Mutating a nanobody against a DUF86 domain-containing protein

The target was a DUF86 domain-containing protein from Cytophagales: MYNTKNLSYICTMLECIEKIFIYSSNFDNVEDFIWANDQQNYNASWGLLLAIGEESKRLDIALKNEYPQIPWRNIAGMRNFLAHDYRGIDYDLVYEVINNNLPNLKEVLIEMVSKVDYDQSLLRDALDSPYYRHIQYLRNKLHD

The starting nanobody, numbered sequentially along its chain, was: EVQLVESGGGLVQAGGSLRLSCVASGIDFKGAYLAWYRQPPGNERDWVATIVGKYPTYADSVKGRFTVSRDNAKNTLYLQMNSLEPEDTATYYCWDVNRDIWGQGTLVTVSS

This is the structural model for those sequences.
Amino acid sequence: MYNTKNLSYICTMLECIEKIFIYSSNFDNVEDFIWANDQQNYNASWGLLLAIGEESKRLDIALKNEYPQIPWRNIAGMRNFLAHDYRGIDYDLVYEVINNNLPNLKEVLIEMVSKVDYDQSLLRDALDSPYYRHIQYLRNKLHD
Amino acid sequence: EVQLVESGGGLVQAGGSLRLSCVASGIDFKGAYLAWYRQPPGNERDWVATIVGKYPTYADSVKGRFTVSRDNAKNTLYLQMNSLEPEDTATYYCWDVNRDIWGQGTLVTVSS
Repeated sequence: MYNTKNLSYICTMLECIEKIFIYSSNFDNVEDFIWANDQQNYNASWGLLLAIGEESKRLDIALKNEYPQIPWRNIAGMRNFLAHDYRGIDYDLVYEVINNNLPNLKEVLIEMVSKVDYDQSLLRDALDSPYYRHIQYLRNKLHD
Repeated sequence: EVQLVESGGGLVQAGGSLRLSCVASGIDFKGAYLAWYRQPPGNERDWVATIVGKYPTYADSVKGRFTVSRDNAKNTLYLQMNSLEPEDTATYYCWDVNRDIWGQGTLVTVSS
């Protein structure tokens, strides 16, 4: 069982993923996603992708090593991974990460919750917070 | 006004199948975050399934037996339930996560 500190990192990453899915869903192609609503959807999603990258650095390395199918280095270096030097952000790659990589990361993060040693009240208090509104499915891991 | 209406519940024998529907009105369905929950008799609501974009996520207890899907043209979320067991007996709800709005529920009873 991994240290309790990992719980908050996992929950924060999961909430960011869910928000990205909300903001990016219902677009058929990258161009529609990038330009919708004066780029509000894209800009919010981009900020959340960077937050996922920063939060992933805080996860215990031994825990991440149990899931080598996840490209942890690219996630941690999200800004450098998605940017080209003088060309700026690669929009096609951003869209690919959201649609093809984040779903796998979500499944892994949900499984990771079961490997963290935490008091039930800690998870319950987190899920009662408005900051974690989109990860309520984790309540299935609570005991009365 | 926002409304979520579940239907398709009923009595079914163990091993049987049902398809539940949740019709949404008064919202932009393409942008809605909707999920299926269930409340067994005398218990709290448990998460069953969510679908975001093309990627469903399921509770461990229903993986391989239940399939969630949606039809944006009909503003409808579906739950296909196969290989039903008595433990699946519950009132099934759809939930609009962002608006914190629940449907009225549809009762599923699985007899042995």

All structures and outcomes described here are computed predictions, plausible but never checked by measurement.

The G31L mutation in the binder's CDR1 seemed to hurt predicted binding badly. Gly31 had only grazed the target's Asn26, and with leucine the nanobody could not be placed reliably. The loop may need glycine's small size or backbone freedom here.

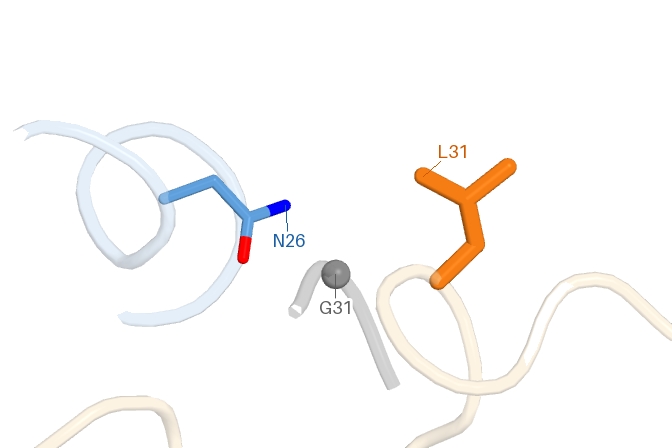
G31L beside target Asn26, with the old side chain in gray, the new one in orange and the target in blue. Only one of the repeated predictions is pictured each time, with dashes for its possible hydrogen bonds; the text goes by what most predictions agree on, which may be fewer bonds.

With Y33V, also in CDR1, the binder was expected to fall far short of the current lead, still the starting design. Tyr33 had hydrogen-bonded to the target's Glu18 and rested against both it and Ile22. Valine lacks the reach and the hydroxyl, which probably explains why no convincing complex emerged.

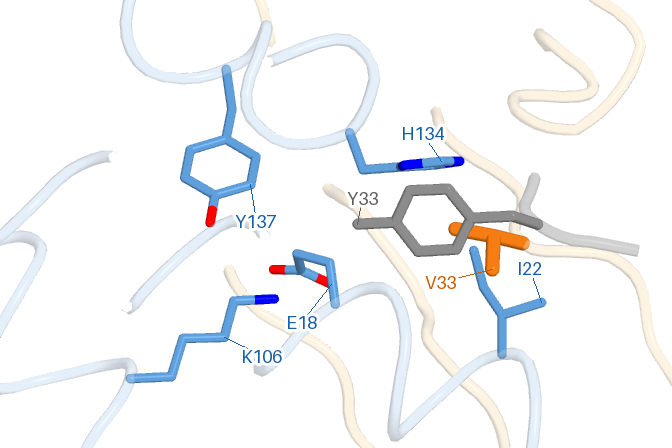
Y33V overlaid on the earlier pose, with target Glu18, Ile22, Lys106, His134 and Tyr137.

Following Y33K, the modelled complex was much less stable. Lysine could in principle have paired with the target's Glu18, yet the binder found no dependable orientation. A positive charge was apparently no substitute for the ring and its hydroxyl.

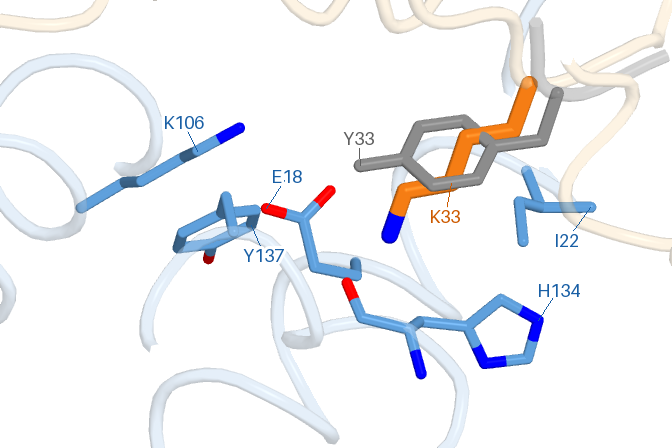
Y33K overlaid on the earlier pose, with target Glu18, Ile22, Lys106, His134 and Tyr137.

In the Y33G variant, the predicted interaction was greatly weakened. Glycine left no side chain to meet the target's Glu18 and Ile22, and placement was again uncertain. Since glycine adds no bulk, the common problem was probably the loss of tyrosine itself.

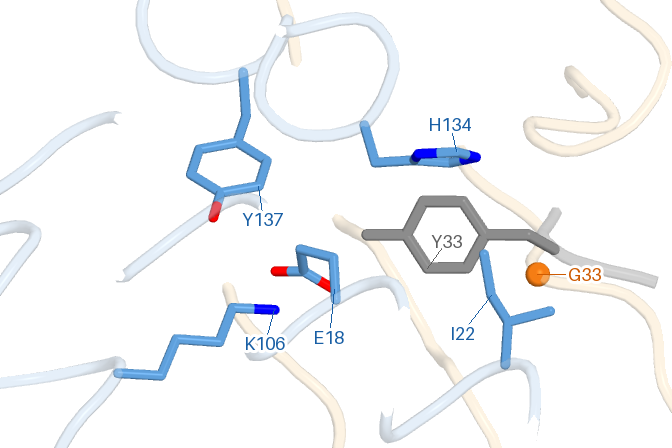
Y33G overlaid on the earlier pose, with target Glu18, Ile22, Lys106, His134 and Tyr137.

The R99D mutation in CDR3 appeared to do serious harm to computed binding. Arg99 had only brushed the target's Arg133, and although an acid might seem a better neighbor for it, the variant had no well-defined binding mode. So slight a contact does not explain the loss.

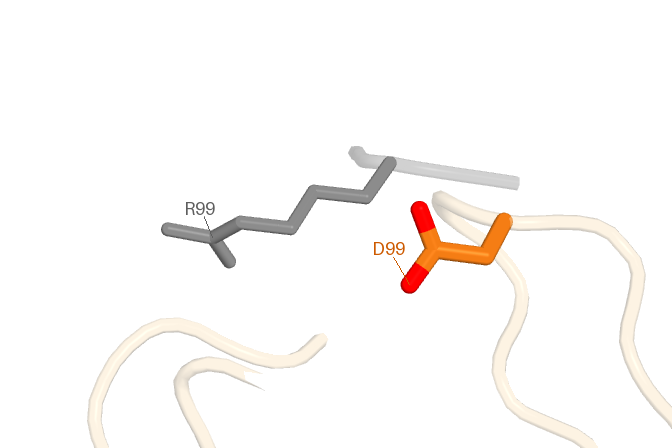
R99D, with no target residue close enough to be drawn.

With N98Q in CDR3, the binder was predicted to outbind the current lead. Asn98 had hydrogen-bonded to the target's His134; the longer glutamine instead lay against Ile22 and bonded to its backbone and to Ser25. The nanobody shifted, so that its Tyr33 gained the target's Phe21 and a hydrogen bond to Lys106, while framework Trp47 reached target Ile110. These gains apparently outweighed losing binder Lys30's contact with Asn26 and the hydrogen bonds from binder Tyr55 and Thr57 to the target's Asn99 backbone and Lys106, respectively. N98Q was carried forward.

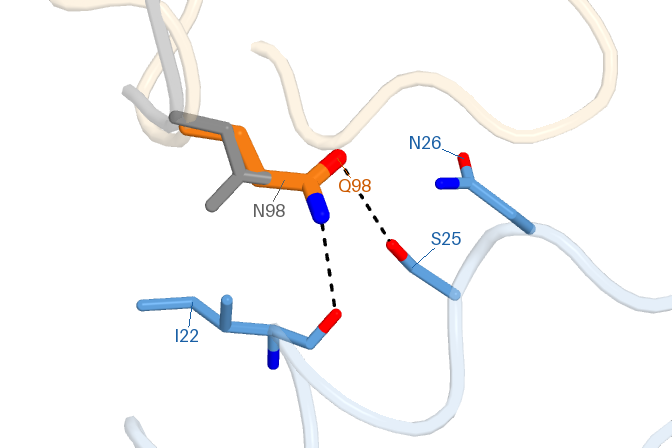
N98Q with target Ile22, Ser25 and Asn26, the old binder overlaid on the new pose.

Following G31N, the complex was predicted to be less stable. The Gly31 backbone had been hydrogen-bonding to the target's Ser25, whereas asparagine made a main-chain bond with Asn26 and also bonded to Asp28. Elsewhere, binder Gln98 lost its bond to Ser25, and binder Lys63 its salt bridge with Glu107. The local gains may have cost the wider fit, and glycine stayed.

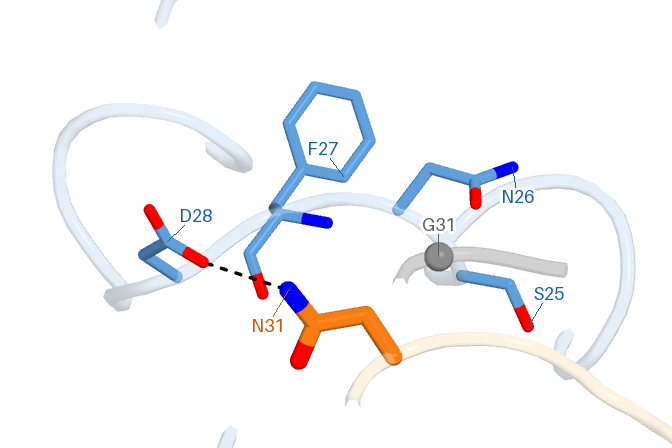
G31N with target Ser25, Asn26, Phe27 and Asp28.

In the variant combining G53T and Y55H in CDR2, the modelled interaction was strengthened. Gly53 had lacked a steady partner, and threonine now leaned on the target's Asn99. Tyr55 had covered target Asn99, Asn100 and Pro103; the smaller histidine kept Pro103, which binder Val52 now touched too. The loop may have fitted this helix better, despite some lost contacts elsewhere, but neither mutation can be credited alone. Both joined the current lead.

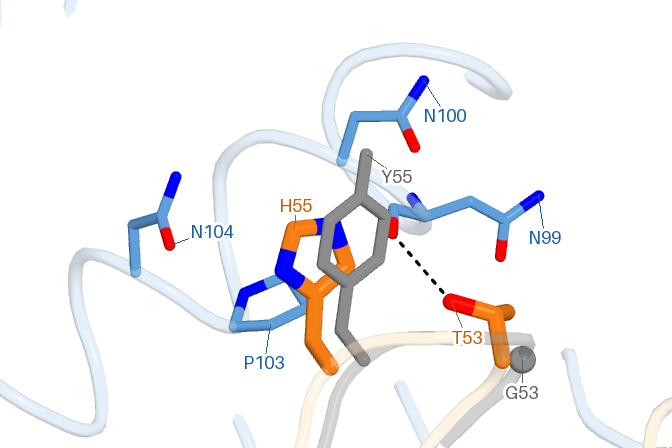
G53T and Y55H with target Asn99, Asn100, Pro103 and Asn104.

The Y33S mutation seemed to damage predicted binding severely. Tyr33 by now linked the target's Glu18 and Lys106 through hydrogen bonds while lying against Phe21. Serine gave no trustworthy complex, presumably because its hydroxyl sits too close to the backbone and it has no ring.

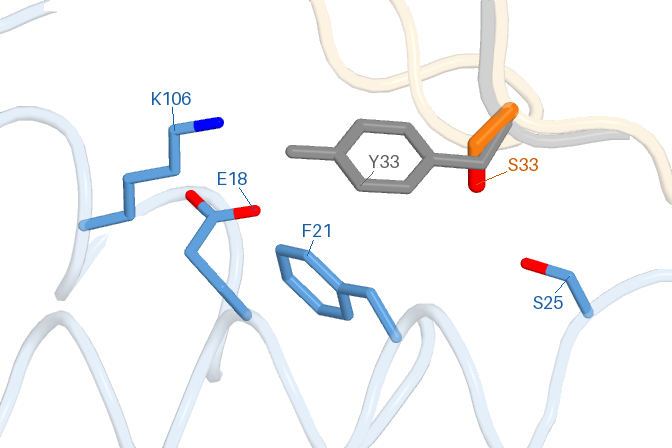
Y33S overlaid on the earlier pose, with target Glu18, Phe21, Ser25 and Lys106.

Carrying A59R in CDR2, the binder was expected to trail the current lead by a wide margin. Arginine pressed against the target's Asn140, which alanine had only skimmed, but the binder's Trp47 lost its backbone hydrogen bond to that residue. Binder Val52 and Thr53 also came away from Pro103 and Asn99, suggesting that the long, positive side chain disturbed the seating of CDR2.

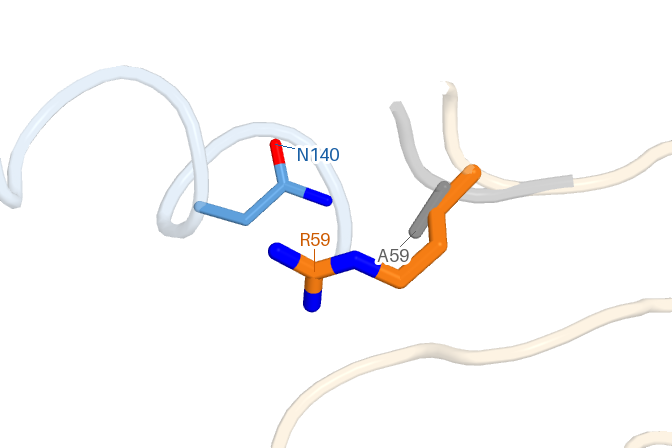
A59R with target Asn140.

Following A32G in CDR1 and the reversion T53G, the modelled complex was about equally stable. Position 32 gave up a faint contact with the target's Asn26, and position 53 left Asn99. The binder shifted: its Tyr33 traded target Glu18 and Phe21 for Ile22, and its Lys30 regained Asn26. Gains and losses seemingly cancelled, and the current lead was retained.

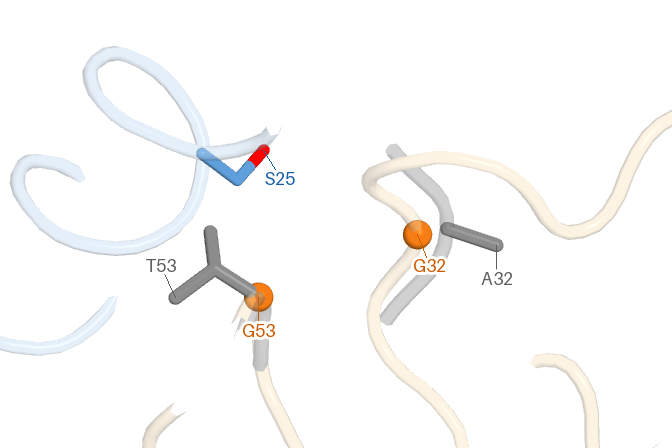
A32G and T53G with target Ser25, the old binder overlaid on the new pose.

In the variant pairing T57D and A59R in CDR2, the computed interaction was weakened. Thr57 had lightly touched the target's Lys106 and Ile110. The nanobody now docked differently, with Asp57 forming a salt bridge to Lys106 and contacting Tyr137, but also approaching the target's negatively charged Glu18. Arg59 hardly reached target Asn140. Repulsion may have offset the salt bridge, though the two mutations' effects were entangled.

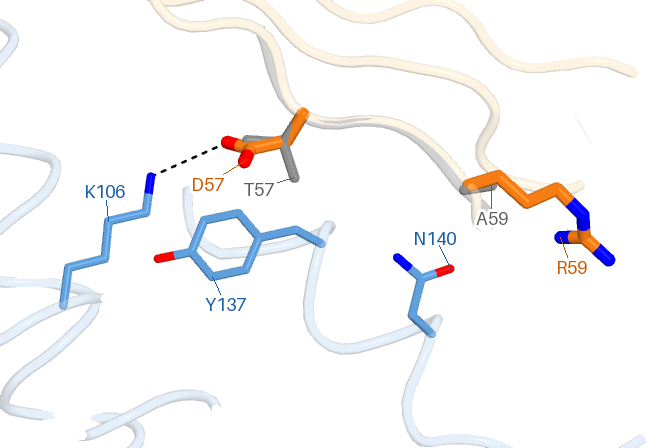
T57D and A59R with target Lys106, Tyr137 and Asn140, the old binder overlaid on the new pose.

T57D alone appeared to hurt predicted binding greatly. Threonine's light contacts gave way to a complex with no settled geometry. The target's Lys106 has the acids Glu18 and Glu107 nearby, so a carboxylate may struggle to approach it without being repelled.

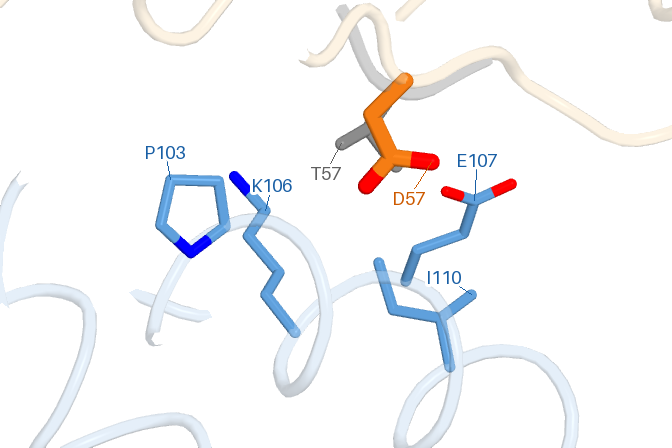
T57D overlaid on the earlier pose, with target Pro103, Lys106, Glu107 and Ile110.

With both Y33S and T57D, the binder was predicted to fall far behind the current lead. It adopted a different orientation, in which Asp57 again paired with the target's Lys106 and met Tyr137. Ser33 merely grazed target Ile22 and His134, and the salt bridge evidently could not replace tyrosine's hydrogen bonds and aromatic contact.

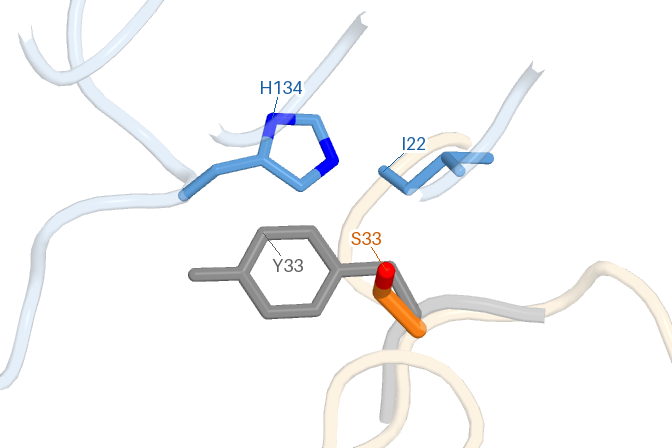
Y33S with target Ile22 and His134, the old binder overlaid on the new pose.

Following A59D, the predicted complex was more stable. Where alanine had scarcely reached the target's Asn140, aspartate sat against it and formed a hydrogen bond, with no contacts lost elsewhere. A short carboxylate is a good acceptor for an amide, and it probably fitted where arginine had been disruptive. A59D became part of the current lead.

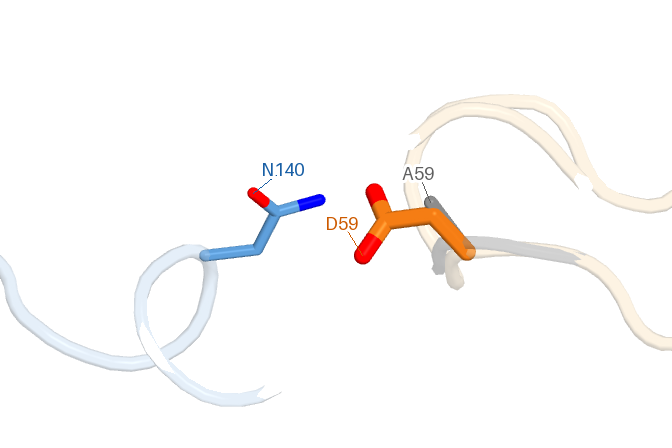
A59D with target Asn140.

In the T57D variant of this new lead, the modelled interaction was sharply weakened. Thr57 had been resting against the target's Glu107, so aspartate put one negative charge beside another. Repulsion was again the likely cause, and threonine stayed.

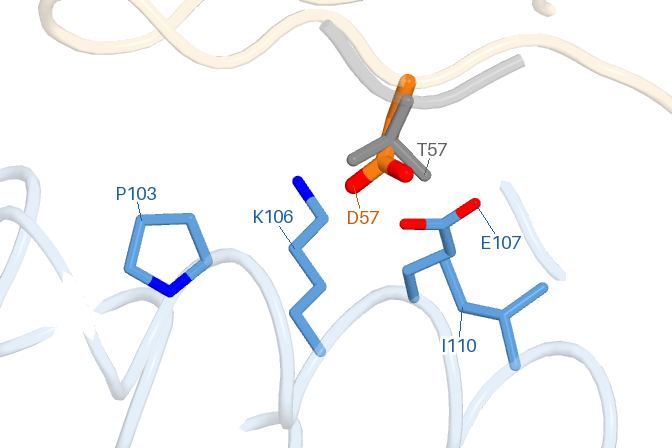
T57D with target Pro103, Lys106, Glu107 and Ile110.

The G31H mutation seemed to cost a great deal of predicted affinity. Gly31 had made a main-chain hydrogen bond with the target's Asn26; histidine spread across Asn26, Phe27 and Asp28, bonding to the latter two. Binder Lys30 gained a salt bridge to Asp28, while binder Arg99 lost its bond to Asn26 and Thr57 left target Glu107. The contacts alone do not explain so large a drop, though it fitted a need for glycine here.

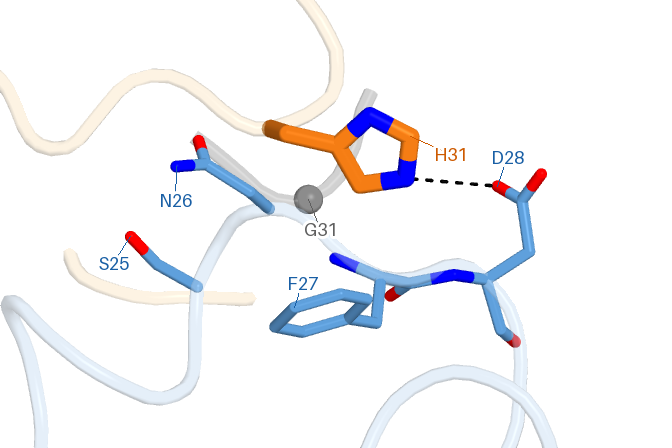
G31H with target Ser25, Asn26, Phe27 and Asp28.

With Y33S added to the current lead, the binder was expected to bind far more weakly. Removing the tyrosine that engaged the target's Glu18, Phe21 and Lys106 again left no credible docking, so Asp59 apparently could not compensate.

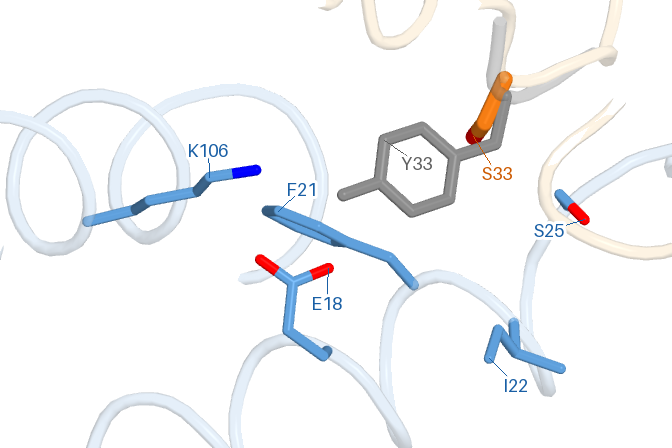
Y33S overlaid on the earlier pose, with target Glu18, Phe21, Ile22, Ser25 and Lys106.

The best design overall carried G53T, Y55H, A59D and N98Q. Its interface was confidently modelled, and it was predicted to bind far better than the starting nanobody.

Its sequence was: EVQLVESGGGLVQAGGSLRLSCVASGIDFKGAYLAWYRQPPGNERDWVATIVTKHPTYDDSVKGRFTVSRDNAKNTLYLQMNSLEPEDTATYYCWDVQRDIWGQGTLVTVSS

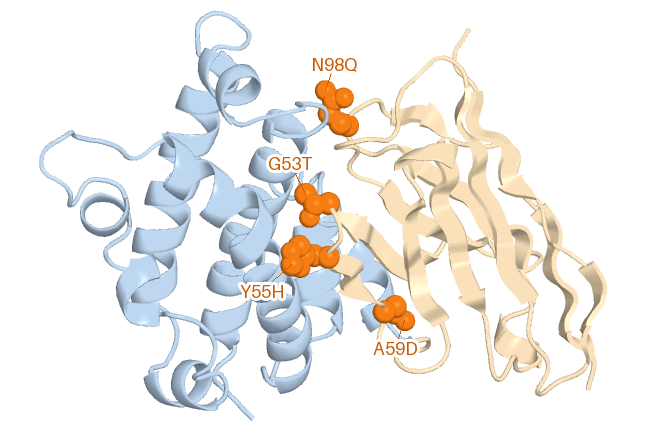
The whole final complex, with the target pale blue, the binder pale orange and the side chains that differ from the start as orange spheres.

Against this target, the predictions favor a binder with Tyr33, whose ring meets the target's Phe21 and whose hydroxyl can reach Glu18 and Lys106. They favor Gly31 beside the target's Asn26 loop, Gln98 against target Ile22, Ser25 and Asn26, and keeping Arg99, which also came to bond with Asn26. In CDR2, they favor Thr53 and His55, taken together, along the target's Asn99, Asn100 and Pro103, a neutral threonine at 57 beside Glu107, and a short acceptor, Asp59, for Asn140. The binder's Trp47, Val52 and Val97 supplied hydrophobic contact, and its Asp60 a salt bridge to target Lys141, though none was varied.

The predictions argue against replacing Tyr33, enlarging Gly31, or placing aspartate at 57 or 99 or arginine at 59. They favor judging each new contact by what happens to the rest of the interface, since several variants gained locally and still fared worse.